The target was methylated-DNA--protein-cysteine methyltransferase from bacteria, possibly a single domain of it: MFWEKNIRDCNFQESDLIKAAYEQLQQYFEGRRKIFDLPLTPQGTEFQLKVWKALQQIPYGTTCSYKDIAEKVGNIKACRAIGMANNRNPIPIFIPCHRVIGADGKLVGYGGGLHIKKRLLEIENVKLKVK

The starting binder was this nanobody, numbered sequentially along the chain: EVQLAESGGGLVEPGGSLRLSCAASGRAFVIIGSGWGRQAPGKQRELVATIFMSGMIDYVDSVKGRFTISRDNAKNTVYLQMNSLKPEDTAVYYCNALLISGSLFMFSSWGQGTQVTVSS

This is the structural model for those sequences.
Amino acid sequence: MFWEKNIRDCNFQESDLIKAAYEQLQQYFEGRRKIFDLPLTPQGTEFQLKVWKALQQIPYGTTCSYKDIAEKVGNIKACRAIGMANNRNPIPIFIPCHRVIGADGKLVGYGGGLHIKKRLLEIENVKLKVK
Amino acid sequence: EVQLAESGGGLVEPGGSLRLSCAASGRAFVIIGSGWGRQAPGKQRELVATIFMSGMIDYVDSVKGRFTISRDNAKNTVYLQMNSLKPEDTAVYYCNALLISGSLFMFSSWGQGTQVTVSS
């Protein structure tokens, strides 16, 4: 949530986007929203954009491995590079990089910390084996 | 861009209590989570309590039942009530916020820290 007193007088177009994002995030954290409806324009390399687009196709409450994403982007040998692109996701939660886990069900890298990734998956009712 | 200011640290006897405060200020942003981390001498910083924008709260096991996180949205302030303090709670306590900016860019911000010392 933006603090209500701090939303005044910022860029109006950014304020509208932030208000929509706040409302949808609140619904998500309360367990009432599964799909975000926001205009996402992340910036990155062509490869990063392919990875992030593939992440957006992972359904709520499900997970994929890096190998699964490698297949979706058409380069099955690129798992390490996909992991790096996943960790460079500039719009986490909205682009669900938290839904990518290790093939053994273990949490791997997350830019906001493993605590946050675990919490996001718990909101989505995903059970994890944590080392 | 966003500034977090902690207060309320100090010296306290074992079994005592302290209340930490963290006030947020700055340009327009959305705080999706607030919390407290701590760093004891010679150790890595650990996140001990988090409150999410829905009101959902997480604690690490070592502080459950003793620490209570809360917030006052009208004051842009998050609190950590620390009861039944133990010497192992001695650390610098840092306010933490997980934020969304105008381009939906997500980032974490930390305060400067406030010292909590629990000594017999």

Every structure and every effect on binding described here was predicted by computation, and none was measured.

The first mutant, R27->L in CDR1 with I100->E in CDR3, ranked worse than the starting design. It removed a positive charge from one loop and put a negative charge in place of a hydrophobic side chain in the other. Neither binder could be placed reliably on the target, so no contacts explained the loss, and the start remained the working design.

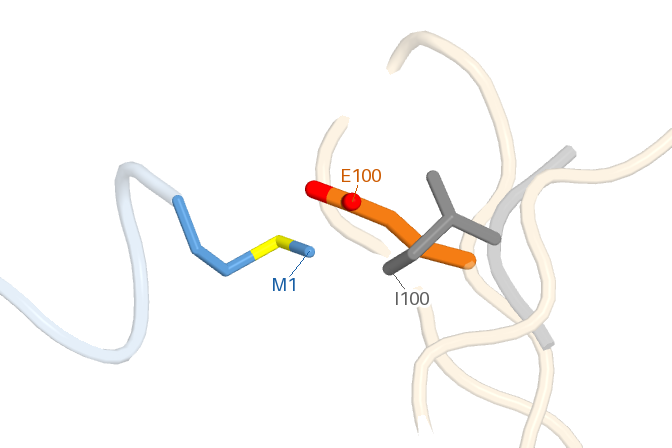
I100->E near target M1, with the old binder laid onto the new pose; in the close-ups the old side chain is gray, the new one orange and the target blue. Dashes in these pictures mark polar contacts in a single prediction; a bond that most other predictions lack is treated as absent in the text.

D58->P in CDR2, together with G102->A in CDR3, was a predicted loss. Both changes restrict the backbone, but the binder's position was uncertain before and after, so the cause could not be traced.

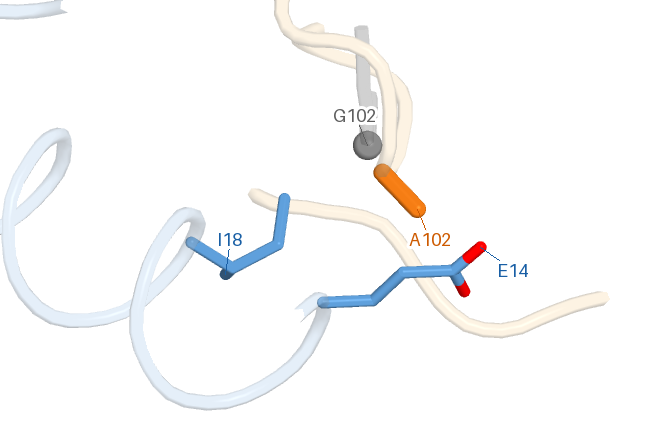
G102->A, with target E14 and I18.

D58->T alone also ranked worse. It replaced a carboxylate with a neutral, branched side chain, again without a trustworthy pose to interpret. The starting design was kept.

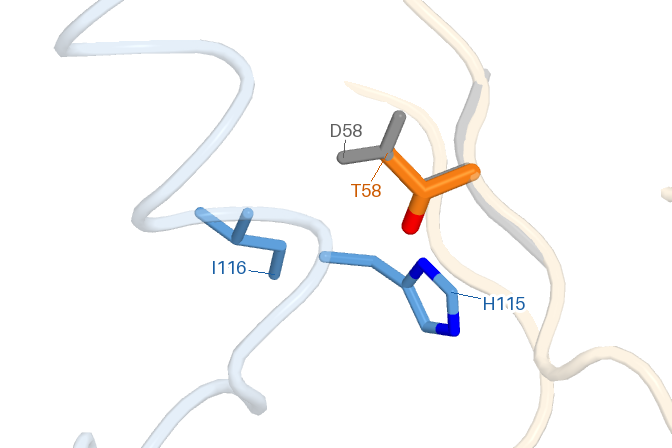
D58->T beside target H115 and I116, with the old binder laid onto the new pose.

F52->Y in CDR2 gave a large predicted gain and became the working design. The binder now had a well-defined pose, in which Y52 lay against the target's helical residues F29, I116 and R119. Tyrosine keeps the aromatic ring and adds a hydroxyl, which may suit a spot where hydrophobic side chains meet a charged one. No hydrogen bond from that hydroxyl appeared, however, so the contacts did not fully explain the size of the gain.

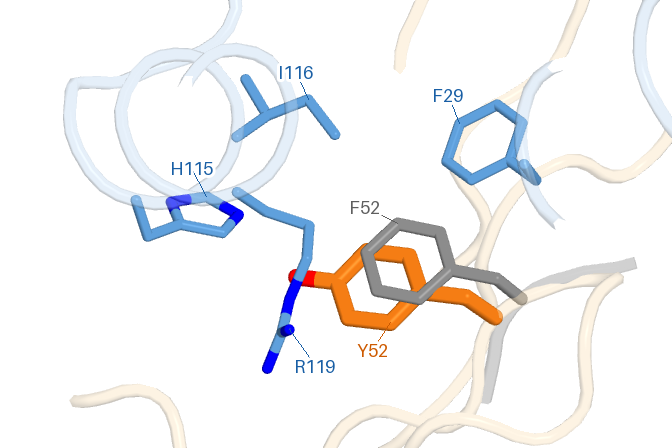
F52->Y among target F29, H115, I116 and R119.

The mutant carrying G26->N in CDR1 and L104->I in CDR3 was a poorer predicted binder and was set aside. Position 26 had no consistent contact with the target in either form. L104 had reached target L17, L38 and F94, whereas I104 kept only L17. The pose moved, and binder I32 lost target F29 while binder I100 lost target L25. Isoleucine branches closer to the backbone than leucine and may have fitted this hydrophobic patch less well, though the change was not tested alone.

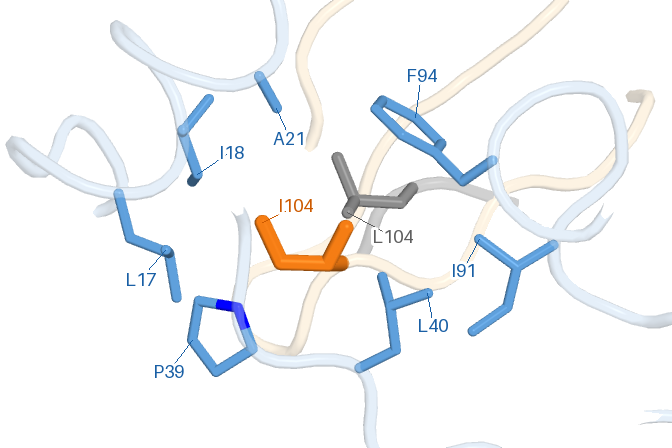
L104->I, with target L17, I18, A21, L38's neighbours P39 and L40, I91 and F94.

S103->G with L104->M, both in CDR3, ranked far worse and was not kept. Position 103 merely exchanged a faint touch on target I91 for one on E14. M104 held target L17 and F94 and added A21, but lost L38, while binder M106 gained a backbone hydrogen bond to target P90. These contacts hardly accounted for so large a loss. One possibility was that glycine and methionine together left the loop too flexible.

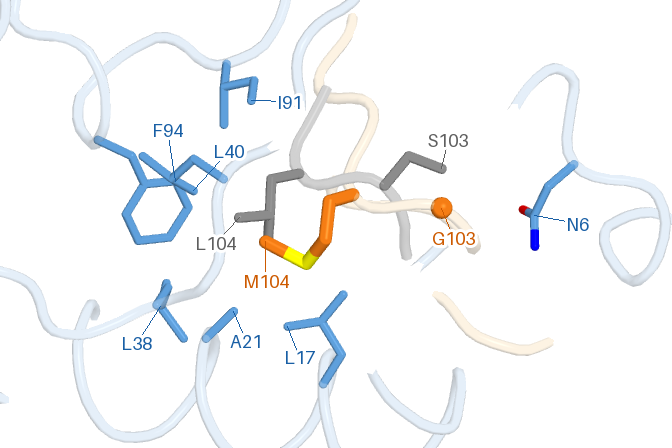
L104->M and S103->G, with target residues including L17, A21, L38, I91 and F94.

Combining A28->M in CDR1 with Y52->R in CDR2 produced a large predicted loss, and the binder no longer settled in a reliable position. A28 had only grazed target W3, but Y52 had rested on target F29, I116 and R119. Arginine there would remove the ring and bring a positive charge close to R119, making it the likelier cause. The working design kept Y52.

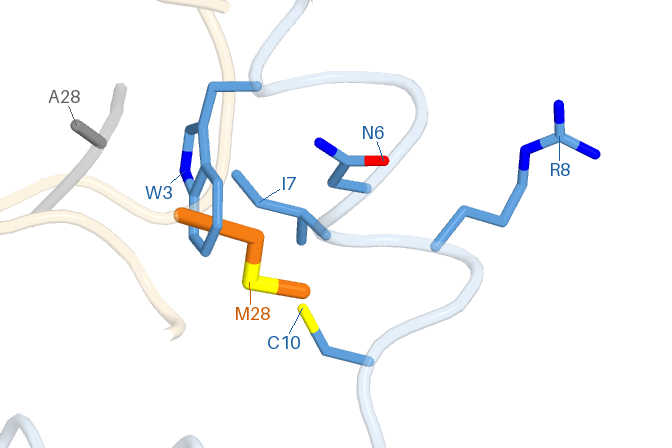
A28->M near target W3, N6, I7, R8 and C10, with the mutant laid onto the earlier design's pose.

G26->W and R27->V in CDR1 left the ranking about the same and were not adopted. Neither original residue had a lasting contact with the target. W26 only brushed target N6 and V27 found no partner, suggesting that this stretch lay outside the main interface.

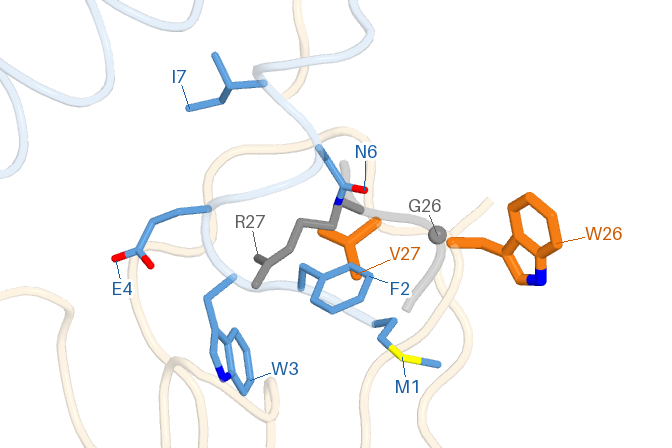
R27->V and G26->W, with target M1, F2, W3, E4, N6 and I7.

V30->Y in CDR1 with G102->P in CDR3 made a better predicted binder, and both changes were carried forward. Y30 kept valine's contacts with the target's helical I18 and Y22 and added a hydrogen bond to E14, so it served both a hydrophobic surface and a nearby acid. P102 lightly touched target L17 and I18, as glycine had, dropped a faint contact with E14, and may have stiffened the loop. As the pose shifted, the backbone of binder I31 hydrogen-bonded to target Y22, binder L104 traded target L38 for A21, and binder I100 lost target L25. The gain could not be divided between the two changes.

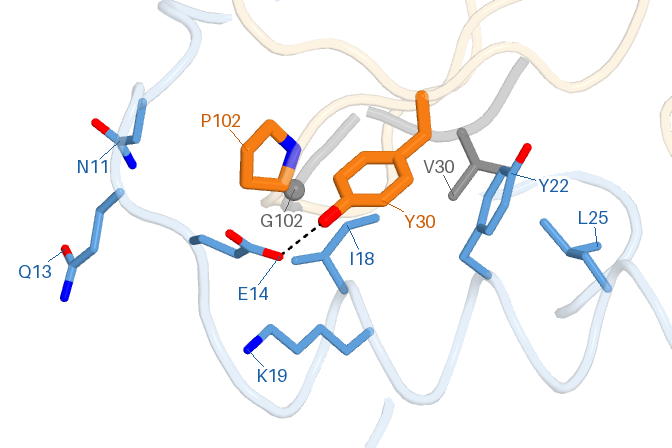
V30->Y and G102->P, with target residues including E14, I18, K19, Y22 and L25.

The mutant with Y30->F in CDR1 and L98->N in CDR3 ranked far worse and was discarded. No dependable pose remained. Phenylalanine lacks the hydroxyl that could bond to target E14, while asparagine put a polar group where L98 had just reached target I116. Since L98 did so little at the interface, any harm there may have come through the shape of CDR3. Either change could have been responsible.

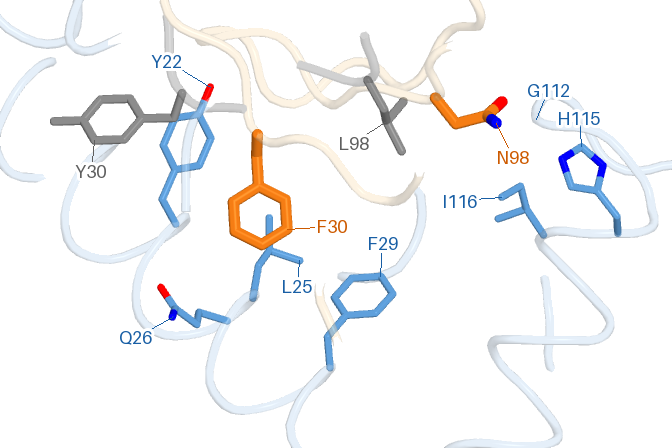
Y30->F and L98->N, with target residues including Y22, L25, F29, H115 and I116.

G33->I in CDR1 and S54->D in CDR2 brought a predicted gain and entered the working design. G33 had made no regular contact, whereas I33 met target F29, Y110 and I116, apparently filling space beside hydrophobic side chains. D54 kept serine's contacts with target F29 and E30 and formed a salt bridge with R119. The pose moved again: binder L104 regained target L38, and binder M106 formed a backbone hydrogen bond with target P90. In exchange, the binder lost the I31 hydrogen bond to target Y22, the M56 contact with target I123 and the D58 salt bridge to target R119. That arginine had therefore switched acidic partners, and the new salt bridge could not simply be counted as an addition.

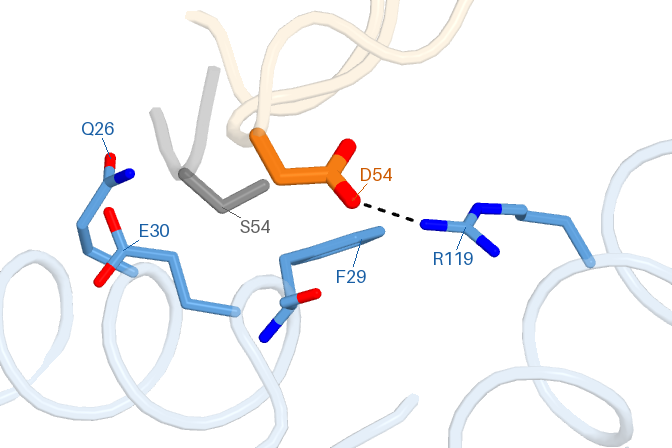
S54->D, with target Q26, F29, E30 and R119.

M53->I with M56->F, both in CDR2, ranked better and became the working design. I53 covered the same helical surface as methionine, formed by target Y22, L25, Q26 and F29, although the backbone hydrogen bond to Q26 disappeared. F56 lay against target R119, as M56 had, and binder D54 lost its contact with target E30. With no new partners, the gain may have come from less flexible side chains, from a ring lying along the arginine, or from moving two acids apart.

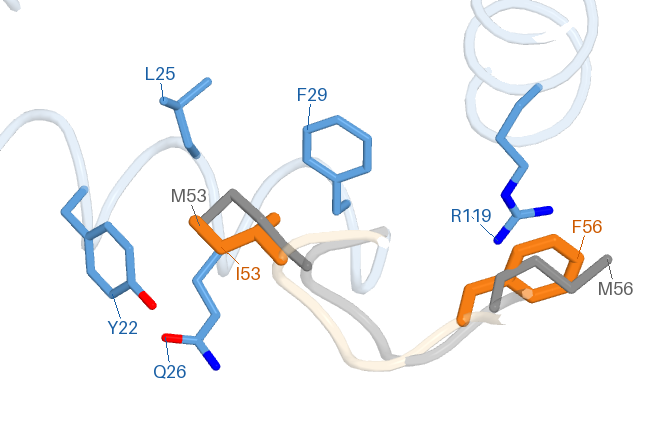
M53->I and M56->F, with target Y22, L25, Q26, F29 and R119.

I100->L and S103->T in CDR3 made no appreciable predicted difference, so the working design stood. I100 had contacted target I18 and F94, while L100 kept I18 and exchanged F94 for A21 and Y22. Position 103 stayed clear of the target. The patch around position 100 seemed to accept either aliphatic side chain of this size.

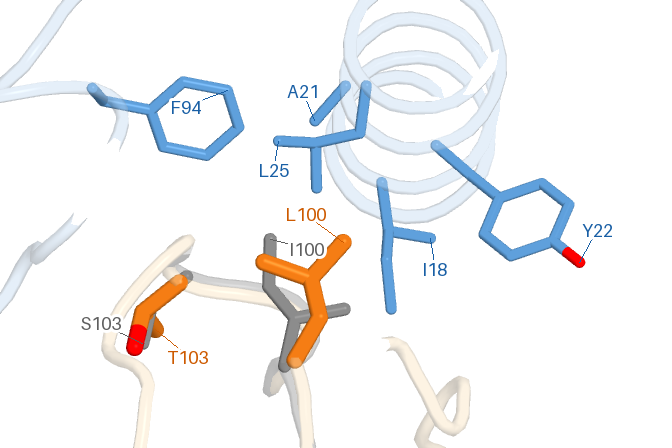
I100->L and S103->T, with target I18, A21, Y22, L25 and F94.

The CDR3 mutant with S101->I and F105->H ranked about level with the working design and was not taken forward. Position 101 only skimmed target I18 in either form. F105 had rested on the target's loop residues P42 and I91, and H105 kept I91 while trading P42 for P90. This loop surface appeared to tolerate a smaller, more polar ring.

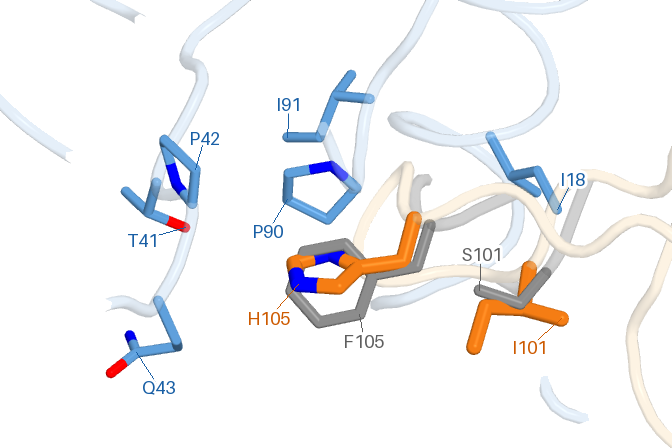
F105->H and S101->I, with target I18, T41, P42, Q43, P90 and I91.

I31->E in CDR1 with I100->K in CDR3 was a far poorer predicted binder, with no reliable placement on the target, and was dropped. I31 had been in marginal contact with target Y22, and I100 had sat against target I18 and F94. Burying a lysine in that hydrophobic patch would be costly, although the new charge at position 31 may also have contributed.

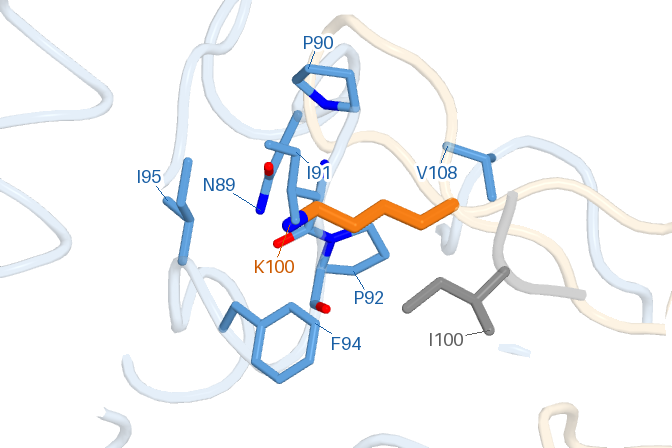
I100->K near target residues including P90, I91, P92 and F94, with the mutant laid onto the earlier design's pose.

I32->L in CDR1 with I100->W in CDR3 gave a large predicted loss and was not retained. I32 had fitted against target Y22, L25 and F29, but L32 made only glancing contact with L25, F29 and I93. W100 lost target I18 and spread across A21, Y22, L25 and F94. The pose shifted, pulling binder I53 and M106 off target L25 and binder L104 off target L38. The bulky tryptophan may have displaced its neighbours, or leucine's shape may have fitted position 32 poorly.

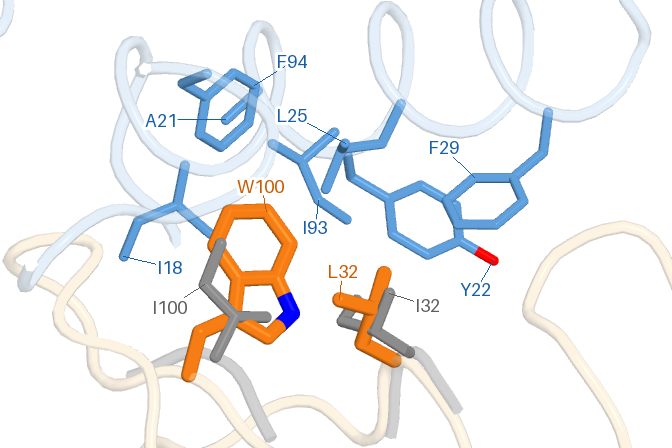
I100->W and I32->L, with target I18, A21, Y22, L25, F29, I93 and F94.

The best design overall carried V30->Y, G33->I, F52->Y, M53->I, S54->D, M56->F and G102->P. It ranked far better than the start and had a confidently predicted interface: EVQLAESGGGLVEPGGSLRLSCAASGRAFYIIISGWGRQAPGKQRELVATIYIDGFIDYVDSVKGRFTISRDNAKNTVYLQMNSLKPEDTAVYYCNALLISPSLFMFSSWGQGTQVTVSS

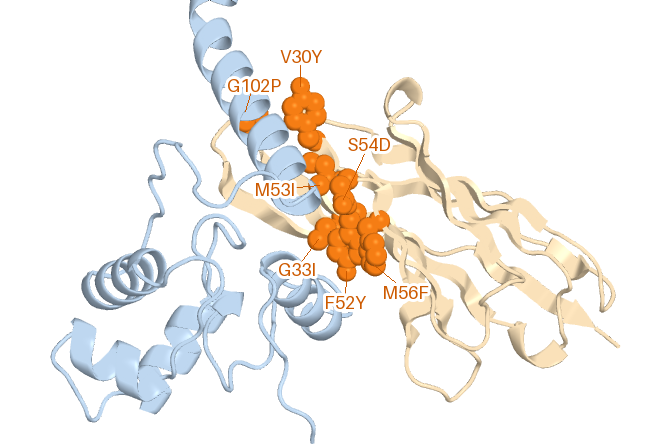
The final complex, with the target pale blue, the binder pale orange and the side chains that differ from the start as orange spheres.

The predictions favored a largely hydrophobic binder face laid along the target helix bearing I18, Y22, L25 and F29. Binder Y30 covered target I18 and Y22, binder I32 and I53 shared target Y22, L25 and F29, and binder I33 joined target F29 to I116. Around target R119 the favored designs had aromatic rings at binder positions 52 and 56, with framework L47 against target H115 nearby. Tyrosine at 52 was the only improvement isolated as a single change. Y30 and D54 arrived with polar bonds to target E14 and R119, but neither bond appeared in the final model, so their packing was the more consistent feature.

In CDR3, the predictions favored isoleucine or leucine at 100 beside target I18, proline at 102, and leucine at 104 against target L17, A21 and L38. Binder position 105 accepted phenylalanine or histidine on target I91, while binder M106 contacted target L25, P92 and F94 and bonded to the backbone of P90. Binder positions 26, 27 and 101 offered little. The changes to avoid, each seen only in paired mutants, were a charge or tryptophan at 100, arginine at 52, glutamate at 31, leucine at 32, isoleucine or methionine at 104, and the combination of phenylalanine at 30 with asparagine at 98.